User: The target is a cytoplasmic protein from Oceanospirillaceae: MQIDDAPDEGVIAIPYERLDKATLDAIAEDFVTREGTDYGDVEYSLQDKIAQVIEQLRRGEATLLYDPVQQTCHIQLTATLRQFGWQP

The starting nanobody binder, numbered sequentially, is: QVQLQESGGGLVQAGGSLRLSCAASGRTSSINIMGWFRQAPGKEREFVAAILRKGDFTYDADSVKGRFAISRDNAKNTVYLQMNSLKPEDTAVYYCAASRGGRPLDSEEQANYWGQGTQVTVSS

Backbone model:
Amino acid sequence: MQIDDAPDEGVIAIPYERLDKATLDAIAEDFVTREGTDYGDVEYSLQDKIAQVIEQLRRGEATLLYDPVQQTCHIQLTATLRQFGWQP
Amino acid sequence: QVQLQESGGGLVQAGGSLRLSCAASGRTSSINIMGWFRQAPGKEREFVAAILRKGDFTYDADSVKGRFAISRDNAKNTVYLQMNSLKPEDTAVYYCAASRGGRPLDSEEQANYWGQGTQVTVSS
């Protein structure tokens, strides 16, 4: 009974395929700039890094999330989510 | 536990508009996403649009982008689908759907609750 009535304070998975390109690119850019960008000895353009993050989303290696408390979208690595026990 | 009731379907000429409503009742506190699917004769049920319960975040299928808009009324536990620039291809039974927890609403397997459906017919 109480489980059904409790507010869900957790994040919500969002299907990245449904977002328009400009919105998805902006979210990916936020992720790339917050994570730091050192890929060893090879320097990647911002566009290349964004494309890599979107490919990670396609492969299921990253997950697009919505935080209903902050009302923001962000990307998190799927392995990190599993490490914390989160599943949609 | 949760009941979804659609209204607003009907017959409309191509190029016209309709607004569908879906009222949720019962134990709705666990519902995080509400939205719409549709099923044309002989086809699988397909996703149309969804809106999160908190905030105004929405997402929709490519086939309806720019023509349909989903919205909600916070006080009534009701979501709306404004359908503009309707085409004969939009003819279908439209179903309201809802998901719980952190589940997206993007395929019919993800829905926890369904309405009974409302027919939309777009004549040429």

Reply: All structures and binding effects here are computed predictions, not measurements.

User: Would the change P104->L likely compromise the binder's hold on the target?

Reply: Yes, the predicted hold is far weaker. P104, in the binder's CDR3, rests against the target's A13, and with leucine no reliable bound arrangement emerges. Proline's rigid ring may keep the loop in a shape that fits.

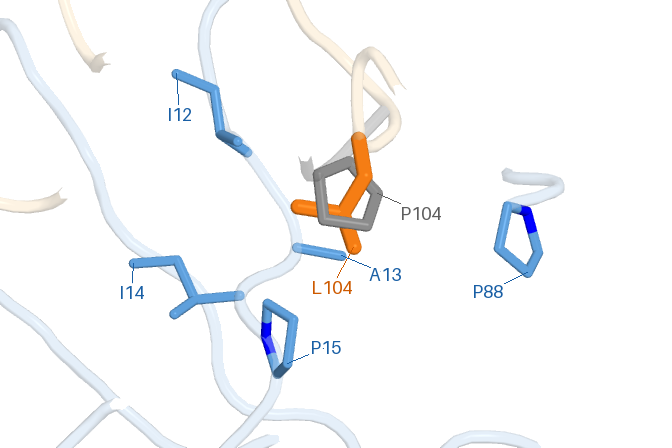
P104->L near the target's A13 and P15, with the old side chain gray, the new one orange and target residues blue. The close-ups each come from a single predicted structure, whose polar contacts are dashed; a bond that most other predictions lack is treated as absent in the text.

User: Identify the impact of R103->M with D106->L on binding strength.

Reply: Predicted strength drops sharply. In CDR3, R103 only grazes the target's I12 and P88, while D106 lies against its P15 and forms a salt bridge with its R18. The variant has no dependable placement. Leucine cannot pair with arginine's charge, a plausible cost, but this step doesn't separate the changes.

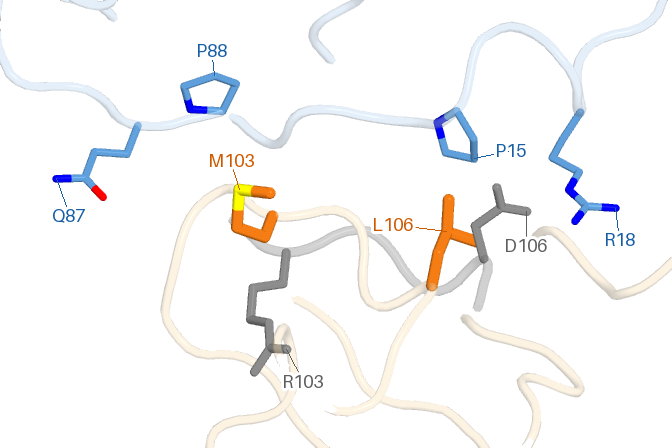
R103->M and D106->L with the target's P15, R18 and P88.

User: Is the G102->M variant worse at binding than the parent sequence?

Reply: Yes, it is predicted to be much worse. G102 in CDR3 makes a backbone-to-backbone hydrogen bond with the target's A13. Methionine could in principle keep that bond, yet the complex becomes uncertain, so the contacts leave the cause open.

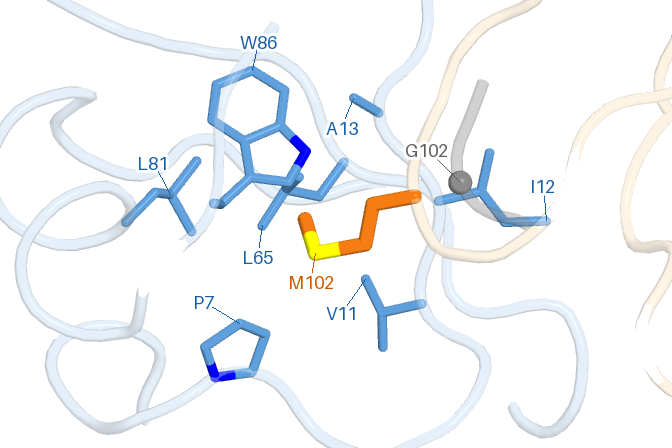
G102->M near the target's V11, A13 and W86.

User: Does R27->Y with G101->N improve or worsen binding?

Reply: It worsens predicted binding. Position 27 in CDR1 has no steady target contact before or after. G101 in CDR3 brushes the target's D8 and I12, whereas asparagine makes no lasting contact. The binder's framework K65 also loses its hydrogen bond to the backbone of target R18, suggesting a wider shift.

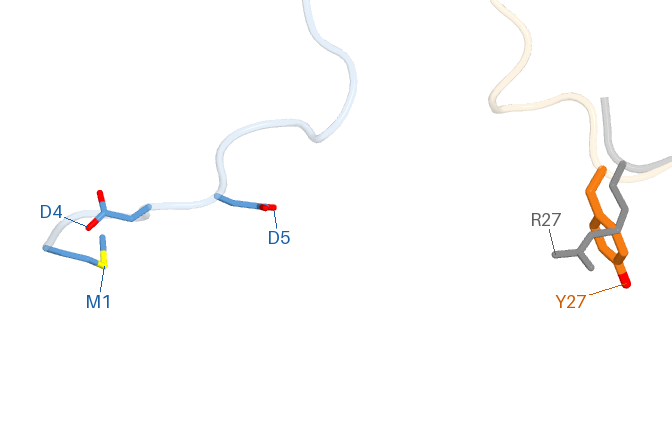
R27->Y with the target's M1, D4 and D5.

User: Is binding better after S30->N and G55->Y, or not?

Reply: It's not; it is expected to be far worse. S30 in CDR1 makes no steady contact, and G55 in CDR2 lightly touches the target's Y66 and Q71. The variant finds no convincing fit. Tyrosine might crowd that spot, though either change could be responsible.

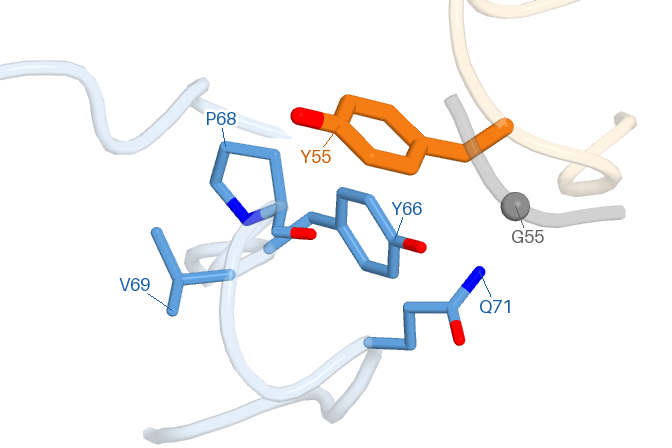
G55->Y near the target's Y66, P68 and Q71.

User: Consider G101->A. Does it raise, lower or preserve binding?

Reply: It lowers predicted binding. Adding just a methyl group beside the target's D8 and I12 leaves the binder's position in doubt. Together with the asparagine result, this suggests CDR3 needs glycine's flexibility or small size here.

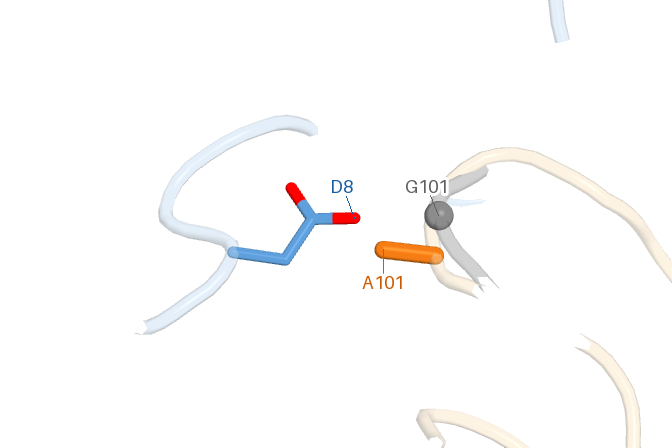
G101->A laid onto the parent's pose, near the target's D8.

User: Would R100->L likely compromise the hold?

Reply: Unlikely; the predicted hold stays about the same. Neither arginine nor leucine at this CDR3 position steadily contacts the target, which may be why the charge is dispensable. The parent sequence keeps R100.

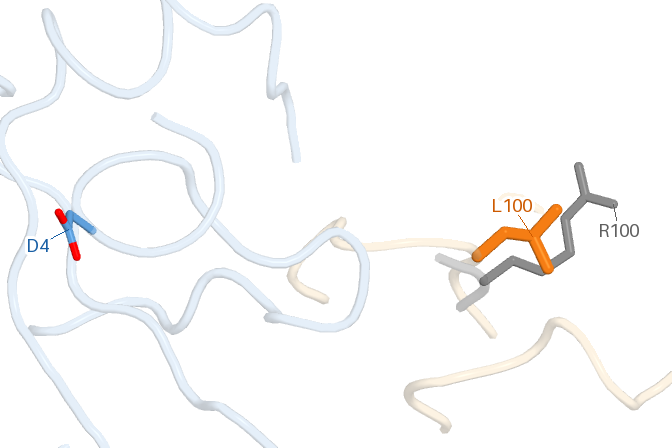
R100->L with the target's D4.

User: What is the impact of L52->V with D56->G?

Reply: Predicted binding strength increases. In CDR2, L52 nestles against the target's I12, I14 and Y66, while the shorter valine keeps only Y66. D56 has no steady contact, and glycine there just skims Y66. Smaller residues may let the loop settle better, though neither change can take the credit alone. Both enter the parent sequence.

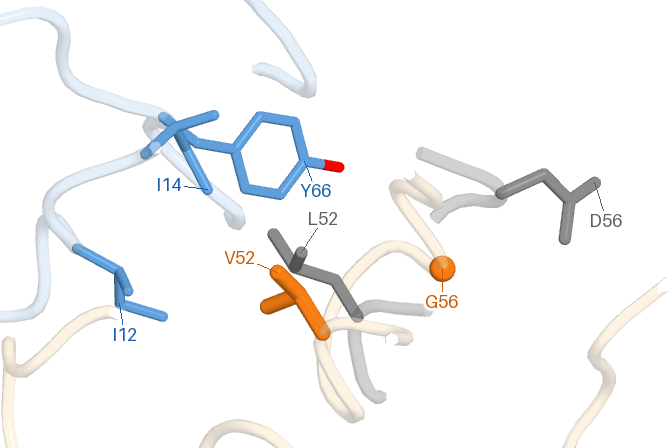
L52->V and D56->G with the target's I12, I14 and Y66.

User: Is the variant with K54->F and R103->L worse than this new parent sequence?

Reply: Yes, far worse in the predictions. K54 in CDR2 leans on the target's P68, and R103 grazes its I12, A13 and P88. With both flexible, charged side chains made hydrophobic, no trustworthy complex forms. These modest contacts don't explain so large a loss.

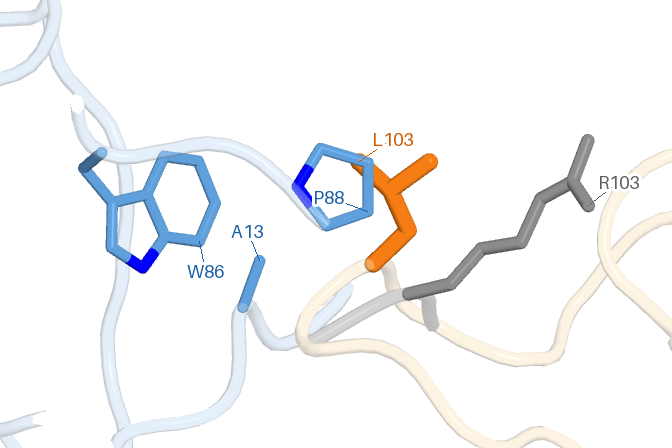
R103->L near the target's A13, W86 and P88.

User: Can you tell me whether Y59->I with G102->I improves or worsens binding?

Reply: It greatly worsens modelled binding. Y59 in CDR2 spans the target's I14, P15 and R18, and G102 bonds to its A13 backbone. The variant's placement is unresolved. Isoleucine lacks tyrosine's broad ring, and its branching could strain the backbone at 102; either might matter.

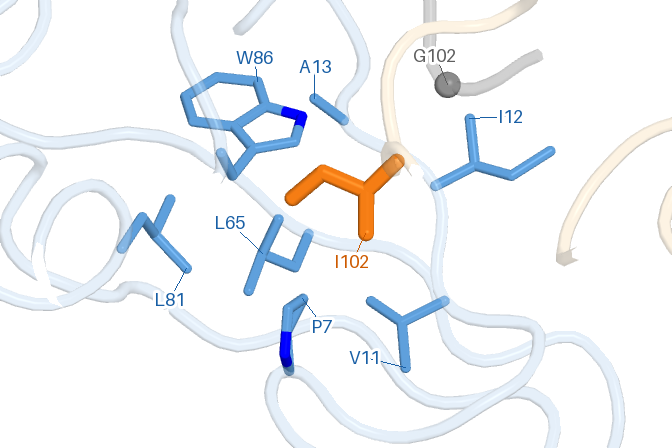
G102->I near the target's V11, A13 and W86.

User: Is binding better after P104->I and D106->F?

Reply: No, it is predicted to be much worse, with no clear docking position. The binder gives up both the proline against target A13 and the charge partner for target R18. The result echoes the earlier hydrophobic replacements at these positions.

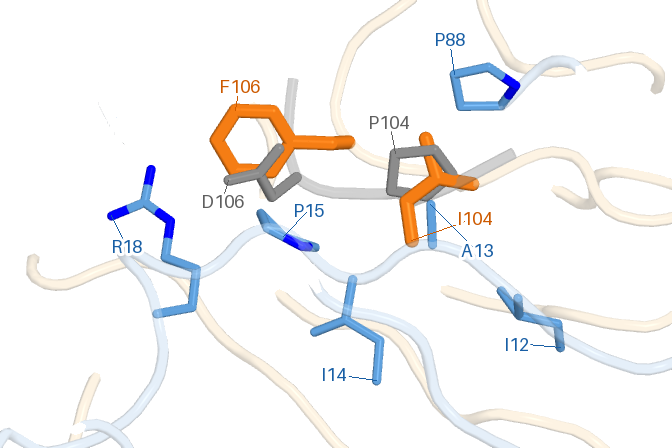
P104->I and D106->F with the target's A13, P15 and R18.

User: Consider G55->V with R103->I. Is binding raised, lowered or preserved?

Reply: Computed binding is lowered a great deal. In the current parent sequence, G55 makes a backbone hydrogen bond to the target's Y66, while R103 contacts the target only lightly. The variant has no credible fit. Valine may distort the CDR2 turn, but the loss of R103 could also contribute.

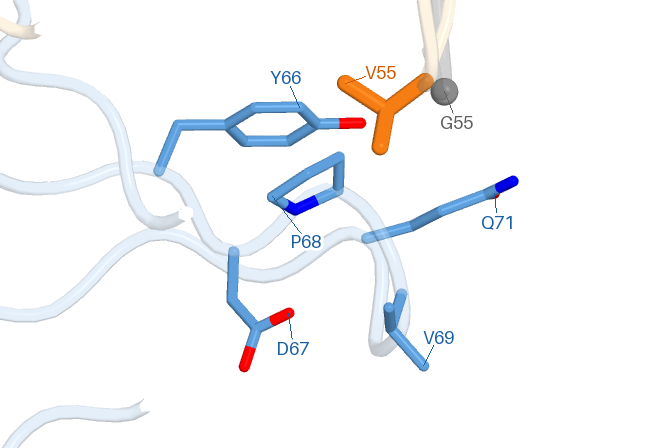
G55->V laid onto the parent's pose, near the target's Y66, P68 and Q71.

User: Would N32->K with K54->R likely compromise the hold?

Reply: Yes, the predicted hold weakens. Position 32 in CDR1 still meets the target's I12, and position 54 its P68. Elsewhere, the binder's P104 gains contact with target P15, but G102 loses its backbone bond to target A13. The longer side chains may nudge CDR3 out of alignment.

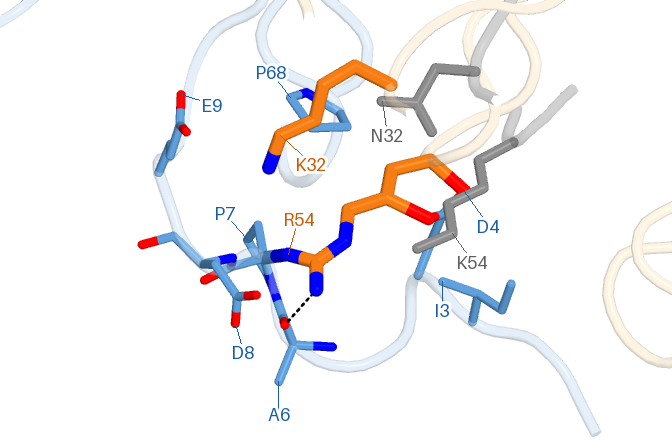
N32->K and K54->R with the target's D8, E9 and P68.

User: Identify the impact of G56->I with Y59->L.

Reply: Expected binding strength falls steeply, and the bound arrangement becomes unclear. Isoleucine adds bulk where CDR2 skims the target's Y66, while leucine replaces the ring covering its I14, P15 and R18. Hydrophobicity alone may not suffice at 59, although this step doesn't isolate that change.

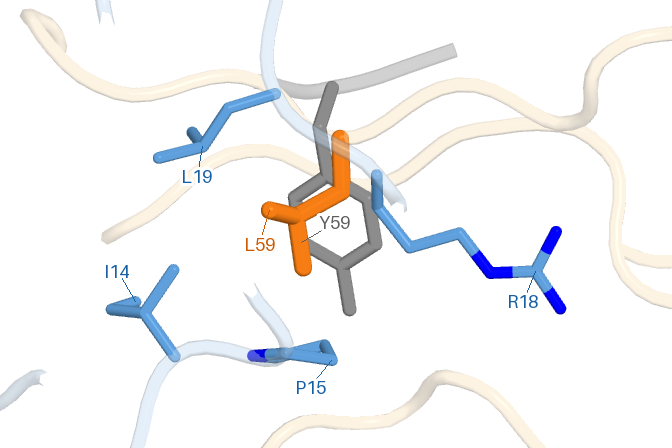
Y59->L with the target's I14, P15 and R18.

User: Does the variant with G55->S and F57->L bind worse than the parent sequence?

Reply: Yes, it is modelled as far worse. Serine touches the target's Y66 but lacks G55's hydrogen bond. F57 in CDR2 contacts the target's I14, L19, Y66 and C73; leucine keeps only I14 and L19. The binder's K54 also leaves target P68. New contacts, from binder Y59 to target L19 and between the backbones of binder D60 and target R18, apparently don't compensate.

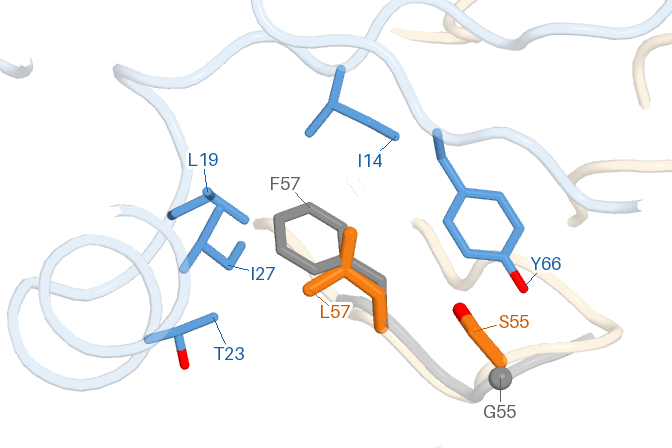
G55->S and F57->L, with the old binder laid onto the new pose, near the target's I14, L19 and Y66.

User: Does G55->A with Y59->G improve or worsen binding?

Reply: It worsens predicted binding severely, leaving no well-defined complex. Glycine at 59 removes the entire side chain lying across the target's I14, P15 and R18. Alanine at 55 may also disturb the backbone bond to target Y66.

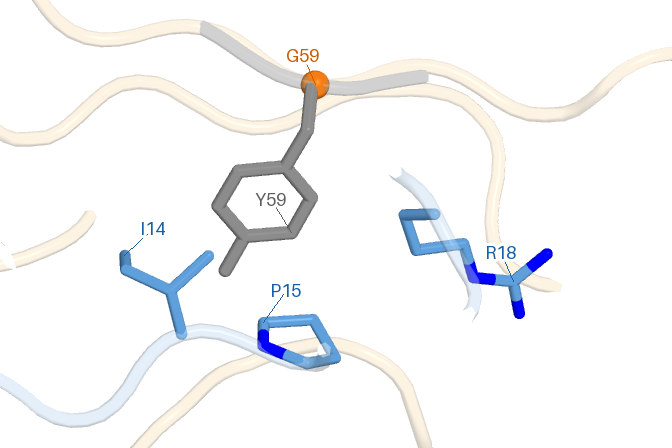
Y59->G laid onto the parent's pose, with the target's I14, P15 and R18.

User: Is binding better after G102->R, or not?

Reply: Better, according to the predictions, and the change joins the parent sequence. Arginine keeps the backbone bond to the target's A13, adds hydrogen bonds to the backbones of its E9 and Q87, and lies against its W86 and P88. The binder's V52, G55 and R103 also engage target I12, Q71 and P88, respectively. So this position has room for a side chain, and arginine's hydrogen-bonding tip probably supplies what methionine and isoleucine lack.

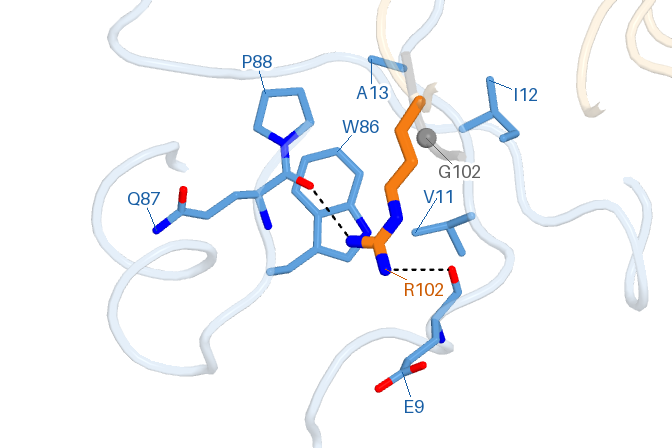
G102->R with the target's E9, A13, W86, Q87 and P88.

User: Which design is best overall, and what does this target want?

Reply: The best carries L52->V, D56->G and G102->R. Its predicted binding is far better than the start's, with moderate confidence in the interface: QVQLQESGGGLVQAGGSLRLSCAASGRTSSINIMGWFRQAPGKEREFVAAIVRKGGFTYDADSVKGRFAISRDNAKNTVYLQMNSLKPEDTAVYYCAASRGRRPLDSEEQANYWGQGTQVTVSS

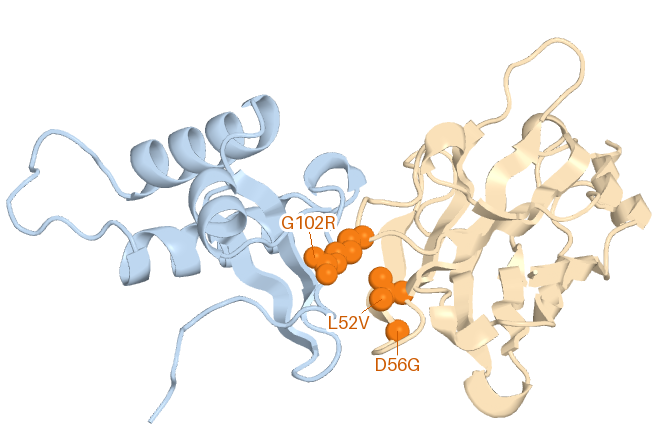
The whole final complex, with the target pale blue, the binder pale orange and the changed side chains as orange spheres.

The predictions favor aromatic rings at binder positions 57 and 59, covering the target's hydrophobic I14, P15, L19 and Y66. Around target Y66 they favor compact residues: V52, G55 and G56. Binder N32 and I33 meet target I12, while F47, K65 and the negatively charged D106 engage the helical target residue R18.

In CDR3, they favor flexible G101, rigid P104, and a long hydrogen-bond donor, arginine, at 102 to reach the target's loop backbones.

They argue against replacing G101 or P104, putting purely hydrophobic residues at 102, 103 or 106, adding a side chain at 55, or removing either aromatic ring. The evidence for 52, 55, 56, 57, 59, 103 and 106 comes only from paired changes, so those preferences are less certain.